# Nanobody mutations at a helix-and-strand site on a ubiquitin-like protein

This site on a bacterial ubiquitin-like domain-containing protein posed a mixed chemical problem. Nonpolar side chains lay where a helix met the strands, bordered by acidic and amide groups that are costly to pull away from water without a new partner.

Target sequence: MPEVNIIIRTADQTRKAEVALDTDNTGSDVIQASVDNWSLPTDTDYSLVNTATGKTLPPNSTLGEYGVKDGDVLEVQPVLVAG

Starting nanobody (VHH) sequence: EVQLLESGGGEVQPGGSLRLSCAASGFPVSSYYVSWYRQAPGKQREWVSTIGLGIFKVYAESVKGRFTISRDNAKNTLYLQMSSLRAEDTAVYYCAKLAYPRDEYFPDENSYDYWGQGTLVTVKP

The predicted pose of the binder on its target:
């Protein structure tokens, strides 16, 4: 299975890591791993954004389908619900 | 009673492939950071790869694109698929378990509490 090397970071940029991911992993898989490895708040929804393009990676699409490339910086952003 | 048992080492031609296995007992591989290290003759032990919680994998620069770490939770086994092998990959390969589940930071080597006995990989000249 091909892998892609990317940088994952939180929106406040206090956490970042260079990781390898299988291109069959989905956006939701990446979000869940970020929550687990960084103990991010679980009462918040998150989106995954490619910082170079500003586009959200769909949670059910694979990284390969989206076209994530080596060196891309993906950011886990909380989705705030206005009251 | 934590045990780690490596296997799959052997002799291989340059450019060849091997798959190493690390059968774990006494802990679930899904709940801990687990790593491969290697030690060539006369050299210090060198980090190769780590698989963290979930899907995150990290590799030493010297093996990126050639080695793939994975695990099979049902068999409680860690794997290292090695391809495009080179003479400099000749070493005894060890798997190691981090002492605690990680939640924020990558560990230093002093954080590992159990090591396997090693399996020898020899890439012929």
């Amino acid at each position: 299975m091909p892998e892609v090397n990317i940088i994952i970071r939180t929106a406040d940029q206090t956490r970042k890591a260079e990781v390898a991911l299988d291109t069959d992993n989905t956006g939701s898989d990446v979000i869940q791993a970020s929550v687990d490895n960084w103990s991010l708040p679980t009462d918040t929804d998150y989106s995954l954004v490619n910082t170079a393009t500003g586009k959200t990676l769909p949670p059910n699409s694979t990284l390969g389908e989206y076209g994530v490339k080596d060196g891309d910086v993906l950011e886990v952003q909380p989705v705030l619900v206005a009251g | 009673e934590v045990q780690l048992l490596e296997s799959g080492g052997g002799e291989v031609q340059p450019g060849g492939s091997l798959r190493l296995s690390c059968a774990a007992s006494g802990f679930p591989v899904s709940s801990y950071y687990v790593s491969w290290y290697r030690q060539a003759p006369g050299k210090q032990r060198e980090w190769v790869s780590t698989i963290g919680l979930g899907i995150f994998k990290v590799y030493a620069e010297s093996v990126k694109g050639r080695f793939t770490i994975s695990r099979d939770n049902a068999k409680n086994t860690l794997y290292l698929q090695m391809s495009s092998l080179r003479a400099e990959d000749t070493a005894v390969y060890y798997c190691a378990k981090l002492a605690y589940p990680r939640d924020e930071y990558f560990p230093d080597e002093n954080s590992y509490d159990y090591w396997g006995q090693g399996t020898l990989v020899t890439v012929k000249p």

All structures and binding effects described here were predicted by computer, and none was measured. Each round was built on and compared with the current lead, the best design up to that point. Numbering runs sequentially along each chain rather than following an antibody scheme.

## Round 1: K57F

Lys57, in the binder's CDR2 loop, formed salt bridges with target Glu3 and Asp22, and met Ala20 through packing and a backbone hydrogen bond. Replacing it with phenylalanine was predicted to diminish binding sharply. The variant could not be placed reliably on the target, probably because a neutral ring could not pair with the carboxylates.

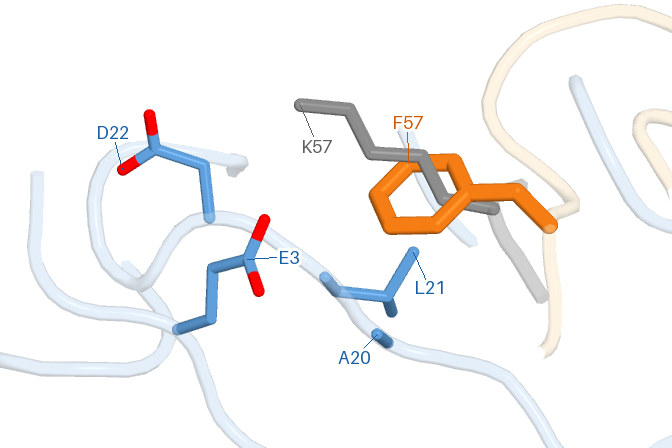
K57F, with the old side chain in gray, the new one in orange, and target Glu3, Ala20, Leu21 and Asp22 in blue. Throughout, dashed lines are the polar contacts of just the one model drawn; the description keeps to bonds found in a majority of the models.

## Round 2: G52H and F56P

In CDR2, Gly52 only grazed target Asn37, while Phe56 lay against Ile8, Val19 and Leu21 on the target's strands and Ala33, Ser34 and Asn37 on its helix. Histidine at 52 with proline at 56 greatly diminished predicted binding. No dependable complex emerged. Proline removed the ring and may have distorted the loop, but either mutation could have contributed.

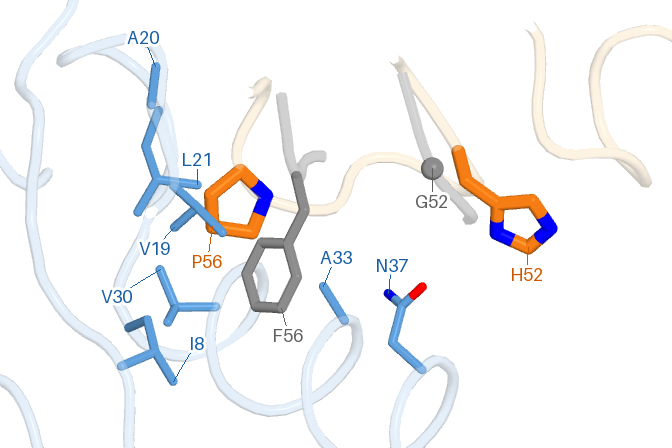
F56P and G52H, overlaid on the earlier pose, near target Ile8, Val19, Leu21, Ala33 and Asn37.

## Round 3: F56S

Binder Phe56, which spanned the target's strands and helix, was changed alone to serine. Modelled binding fell steeply, and the binding geometry became uncertain. A small hydroxyl side chain presumably could not cover the nonpolar surface of target Ile8, Val19 and Leu21.

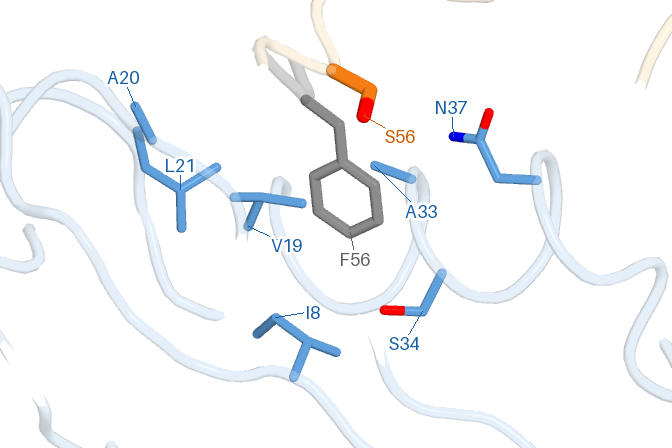
F56S, overlaid on the earlier pose, with target Ile8, Val19, Leu21, Ala33 and Ser34.

## Round 4: I55F

Ile55 in CDR2 rested against target Leu21, Asn25, Asp29, Val30 and Ala33. Phenylalanine here was predicted to diminish binding severely, and gave no trustworthy bound arrangement. Both residues are hydrophobic, so the likely difficulty was the size and shape of the ring.

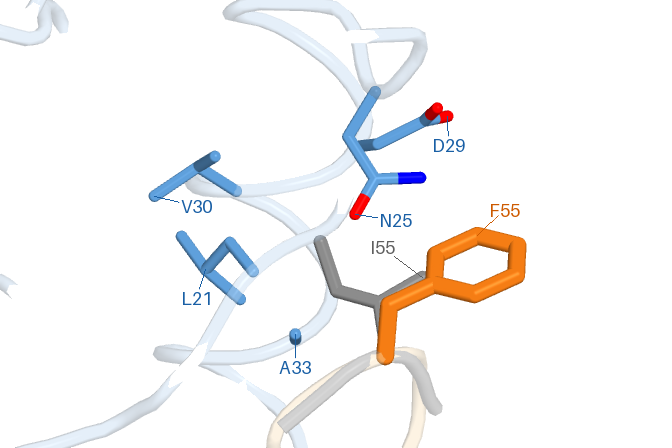
I55F among target Leu21, Asn25, Asp29, Val30 and Ala33.

## Round 5: D103H

Asp103 in the binder's CDR3 lightly brushed target Asn37, Trp38 and Ser39. Histidine left predicted binding essentially unchanged, so the starting design remained the current lead. His103 grazed only Asn37, and binder Phe56 lost its packing against that residue. Position 103 seemed too peripheral for this exchange to matter much.

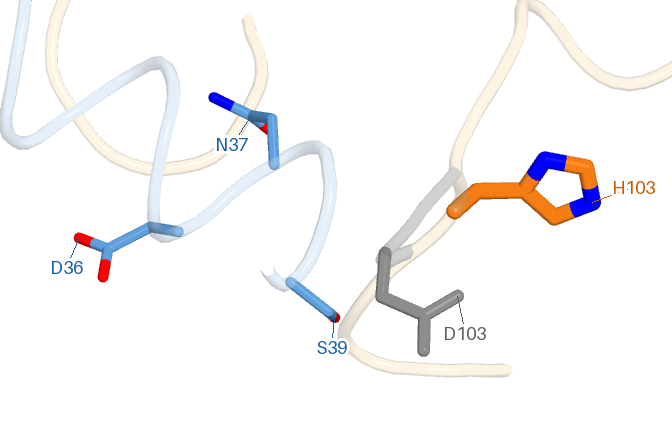
D103H beside target Asp36, Asn37 and Ser39.

## Round 6: Y33T and F56V

Threonine replaced CDR1 Tyr33, which hydrogen-bonded to target Asn37, and valine replaced binder Phe56 on the nonpolar patch. The pair was predicted to diminish binding, and its placement was unreliable. Both shorter side chains may have fallen short of their partners, though their separate effects were unresolved.

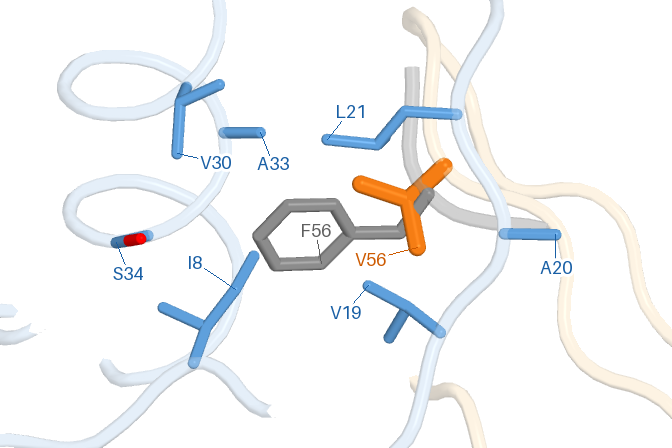
F56V facing target Ile8, Val19, Leu21, Val30 and Ala33.

## Round 7: S31E and I55V

Ser31 in CDR1, which had no lasting target contact, became glutamate. Binder Ile55, set against target Leu21, Asn25 and the helix, became valine. Together they were predicted to boost binding, and both were carried into the new lead.

Glu31 also made no steady contact. Val55 kept target Leu21, Asn25 and Asp29 but gave up Val30 and Ala33, while binder Arg102 gained a hydrogen bond to target Ser39. Valine retains isoleucine's branch at the beta carbon with one carbon fewer, which may have eased the fit, but neither mutation was tested alone.

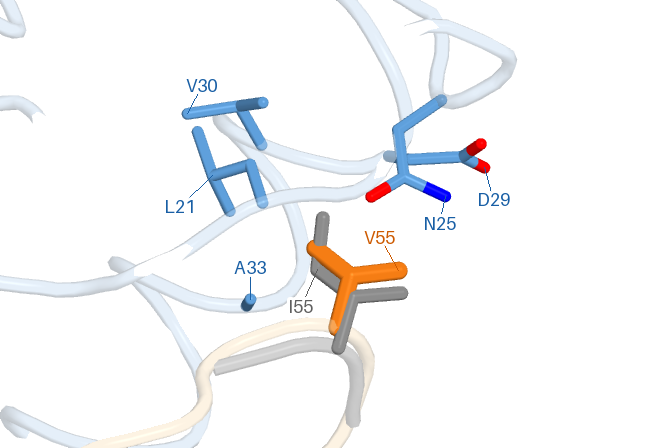
I55V with target Leu21, Asn25, Asp29, Val30 and Ala33.

## Round 8: V55W

The current lead's Val55, touching target Leu21, Asn25 and Asp29, was exchanged for tryptophan. A large loss of binding was predicted, with no well-defined complex. The indole was probably too bulky for a space that accommodated valine or isoleucine.

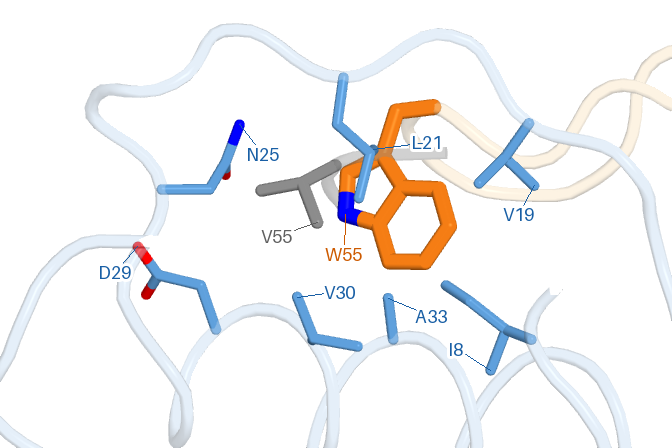
V55W near target Ile8, Val19, Leu21, Asn25, Asp29 and Val30.

## Round 9: F56N and E104K

Binder Phe56 covered the nonpolar patch, and in the current lead CDR3 Glu104 lay against target Arg15 and formed a salt bridge with it. Changing them to asparagine and lysine, respectively, was predicted to diminish binding drastically. The model settled on no convincing arrangement. A polar amide on the patch and a positive charge facing arginine were both plausible causes.

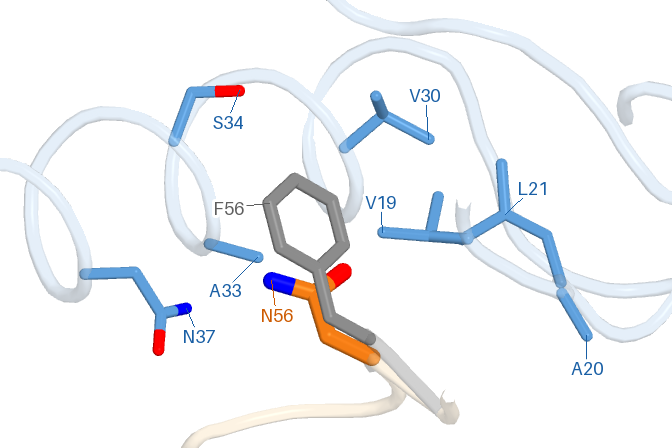
F56N, overlaid on the earlier pose, with target Val19, Leu21, Ala33, Ser34 and Asn37.

## Round 10: G52A

Binder Gly52, in marginal contact with target Asn37, became alanine. The added methyl group boosted predicted binding, and Ala52 joined the current lead. It still only grazed Asn37, so contacts did not explain the gain. Alanine allows fewer backbone conformations than glycine and may have steadied CDR2 while adding little bulk.

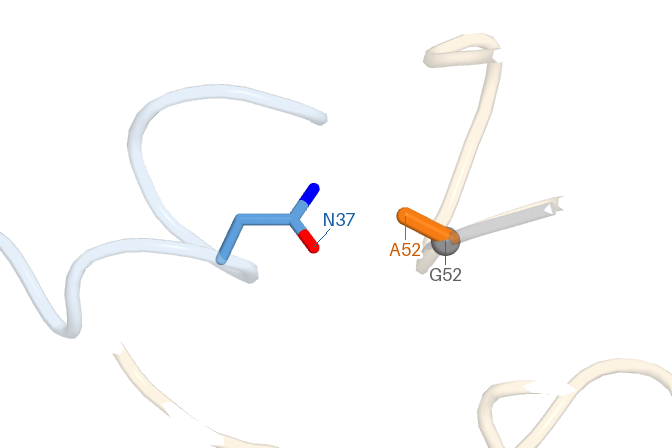
G52A next to target Asn37.

## Round 11: K57M

Methionine, similar in reach but uncharged, replaced the binder lysine that bridged target Glu3 and Asp22. Computed binding was greatly diminished.

Met57 kept the backbone hydrogen bond to target Ala20 and lay against Glu3, Ala20, Leu21 and Asp22, but the salt bridges were gone. Binder Tyr105 gained contact with target Ala17, whereas binder Leu53 lost its backbone hydrogen bond to Asn37 and Val55 lost its packing on target Leu21 and Asn25. Packing at position 57 apparently could not substitute for positive charge.

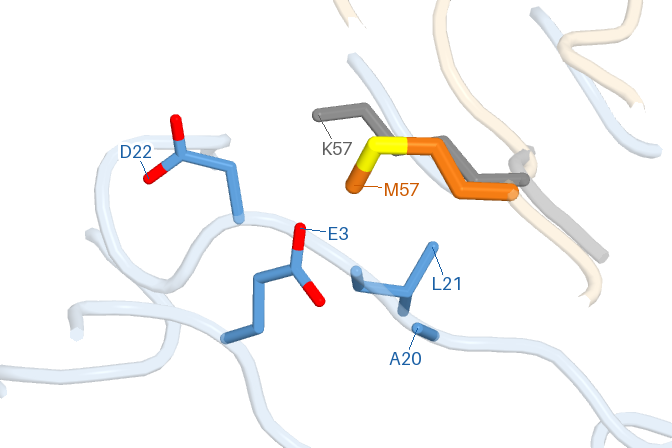
K57M with target Glu3, Ala20, Leu21 and Asp22.

## Round 12: V55Q

Binder Val55, which by now touched target Val30 as well as Leu21, Asn25 and Asp29, became glutamine. The prediction was for much weaker binding, without a credible bound structure. A longer, flexible amide was probably a poor match for the hydrocarbon of Leu21 and Val30.

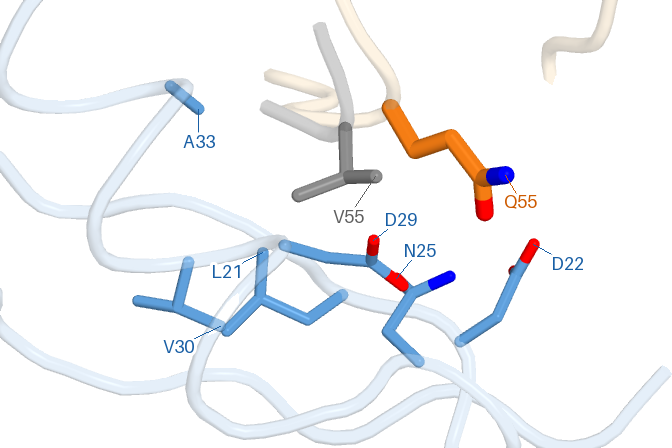
V55Q, overlaid on the earlier pose, among target Leu21, Asp22, Asn25, Asp29 and Val30.

## Round 13: A52H

The current lead's Ala52, just within reach of target Asn37, was changed to histidine. This was predicted to diminish binding.

His52 pressed against target Ala33, Asp36 and Asn37 and hydrogen-bonded to Asp36, while binder Val55 and Val58 picked up target Ala33 and Val19, respectively. However, binder Leu53 lost its packing and backbone hydrogen bond with Asn37, and Val55 left target Leu21. The ring seemed to have made its new contacts by displacing more useful ones.

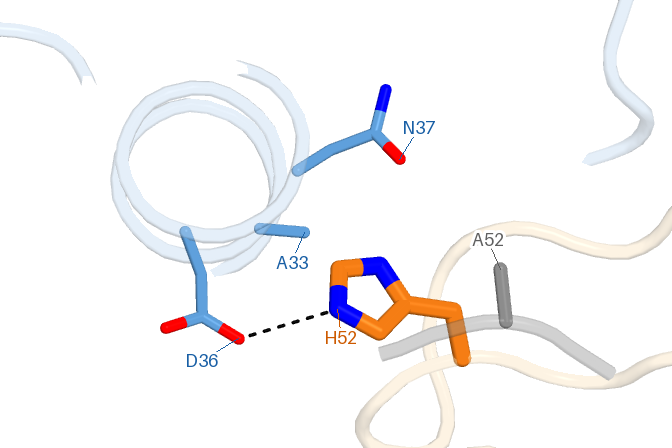
A52H against target Ala33, Asp36 and Asn37.

## Round 14: G54Y and Y59L

In CDR2, Gly54 skimmed target Ala33, and Tyr59 hydrogen-bonded to target Glu3 while leaning on Glu3 and Ala20. With tyrosine at 54 and leucine at 59, predicted binding dropped far below that of the current lead. No reliable complex was obtained. Crowding near the helix, loss of the Tyr59 hydroxyl, or both could have been responsible.

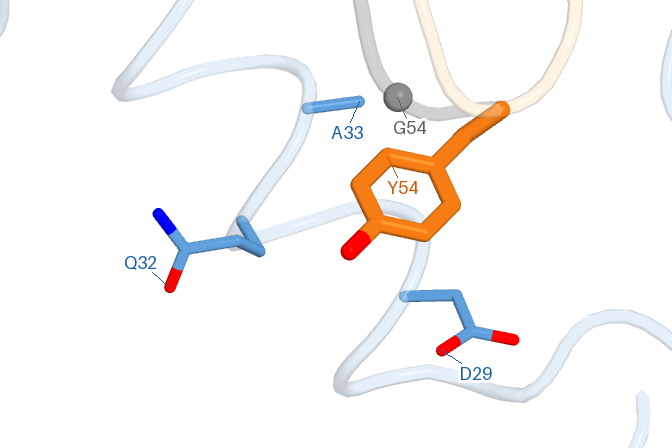
G54Y near target Asp29, Gln32 and Ala33.

## Round 15: L53R and V55A

Binder Leu53 lay against target Asp36 and Asn37, with its backbone hydrogen-bonded to Asn37, and Val55 sat by target Leu21 and Val30. Arginine at 53 and alanine at 55 were predicted to diminish binding heavily, leaving the orientation unclear. Alanine may have underfilled its space, and any attraction between arginine and Asp36 was apparently insufficient. Neither effect was isolated.

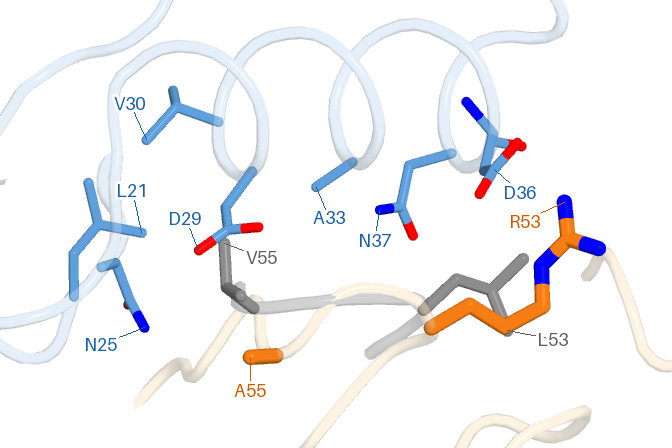
V55A and L53R, overlaid on the earlier pose, with target Leu21, Val30, Asp36 and Asn37.

## Round 16: K57V

Valine took the place of binder Lys57, the partner of target Glu3, Ala20 and Asp22. Expected binding diminished sharply, and the variant found no secure placement. Although valine suits an extended backbone, it lacks a charge, the likely shortcoming of phenylalanine and methionine here too.

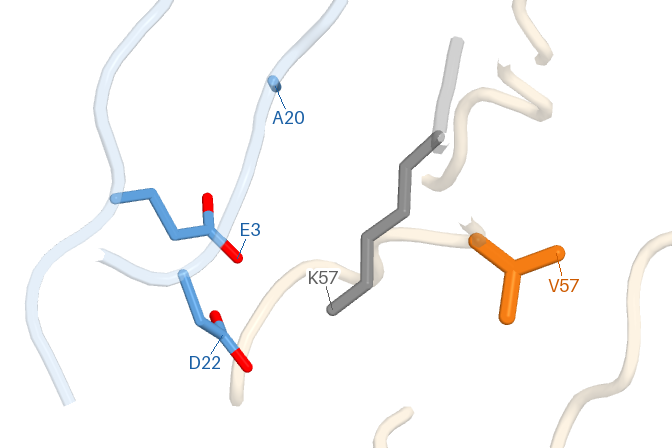
K57V beside target Glu3, Ala20 and Asp22.

## Round 17: P107R

Pro107 in CDR3, which had no persistent contact with the target, became arginine. A boost in binding was predicted, and the variant became the current lead. Arg107 made no steady contact either, but binder Arg102 gained packing against target Asn37. The benefit may have been indirect, through a changed loop shape or long-range attraction to the acidic target.

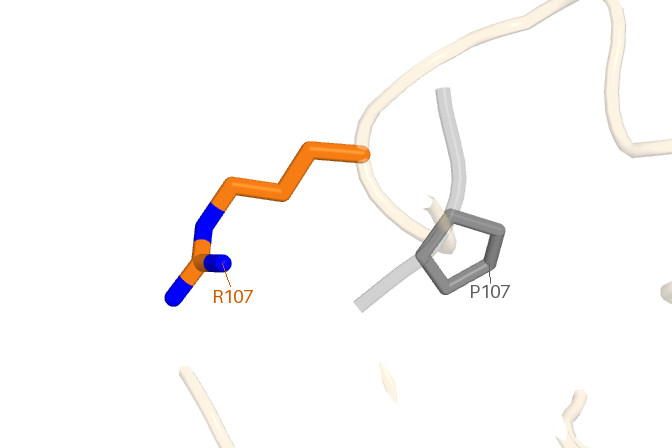
P107R, with the old binder overlaid on the new pose and no target residue close enough to draw.

## Round 18: L53Y

Tyrosine replaced binder Leu53, which rested on target Asp36 and Asn37. The mutation diminished predicted binding. Tyr53 touched the same residues and kept the backbone hydrogen bond to Asn37, so the contacts offered no explanation for the decline.

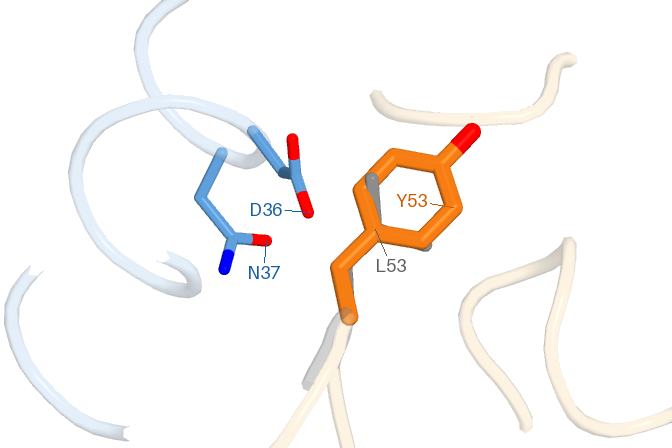
L53Y alongside target Asp36 and Asn37.

## Round 19: V55L

Binder Val55, nestled among target Leu21, Asn25, Asp29 and Val30, became leucine. Binding was predicted to diminish greatly. Leu55 retained only Asn25, and binder Tyr33 and Arg102 lost their packing against target Asn37. Because its isomer isoleucine had been accommodated, leucine's more distant branch point was a likelier cause than its volume.

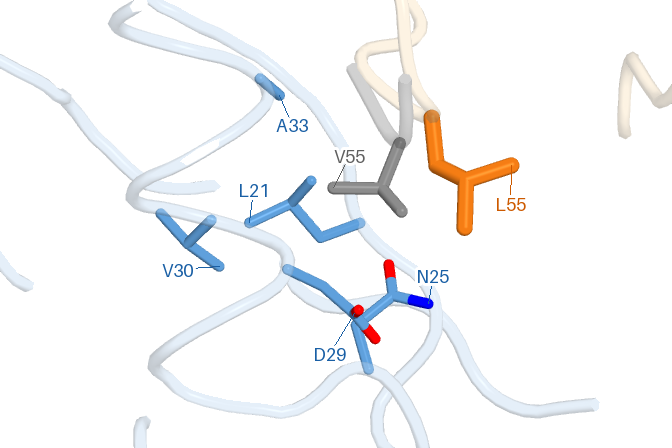
V55L with target Leu21, Asn25, Asp29, Val30 and Ala33.

## The design with S31E, G52A, I55V and P107R

The best design overall was the lead from round 17. Its predicted binding was far better than that of the starting design, and its interface was modelled with confidence.

Final sequence: EVQLLESGGGEVQPGGSLRLSCAASGFPVSEYYVSWYRQAPGKQREWVSTIALGVFKVYAESVKGRFTISRDNAKNTLYLQMSSLRAEDTAVYYCAKLAYPRDEYFRDENSYDYWGQGTLVTVKP

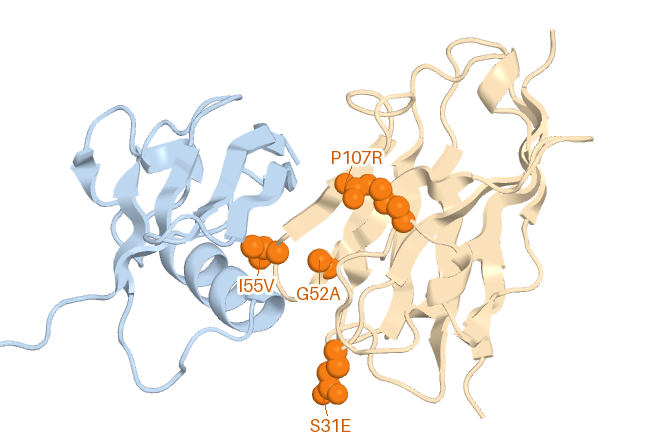
The whole final complex, with the target in pale blue, the binder in pale orange and the side chains changed by S31E, G52A, I55V and P107R as orange spheres.

## What this target wanted from a binder

The predictions favored an interface carried mainly by CDR2. They called for a large nonpolar ring, Phe56, across target Ile8, Val19, Leu21 and the helix, with a compact, beta-branched hydrophobic residue at binder position 55. A positive side chain, Lys57, paired with target Glu3 and Asp22 while its backbone bonded to Ala20. Binder Tyr59 and framework Lys64 supplied further partners for target Glu3 and Glu18, respectively.

At the helix end, binder Tyr33, Leu53 and Arg102 gathered around target Asn37, with Arg102 also hydrogen-bonding to target Ser39 and the backbone of Asp36. In the binder, the models preferred alanine to glycine or histidine at 52, leucine to tyrosine at 53, and arginine to proline at 107.

The predictions argued most clearly against a neutral residue at 57, a small polar one at 56, and aromatics, glutamine or leucine at 55. They also disfavored bulk at 52, where added contacts came with the loss of Leu53's hold on target Asn37.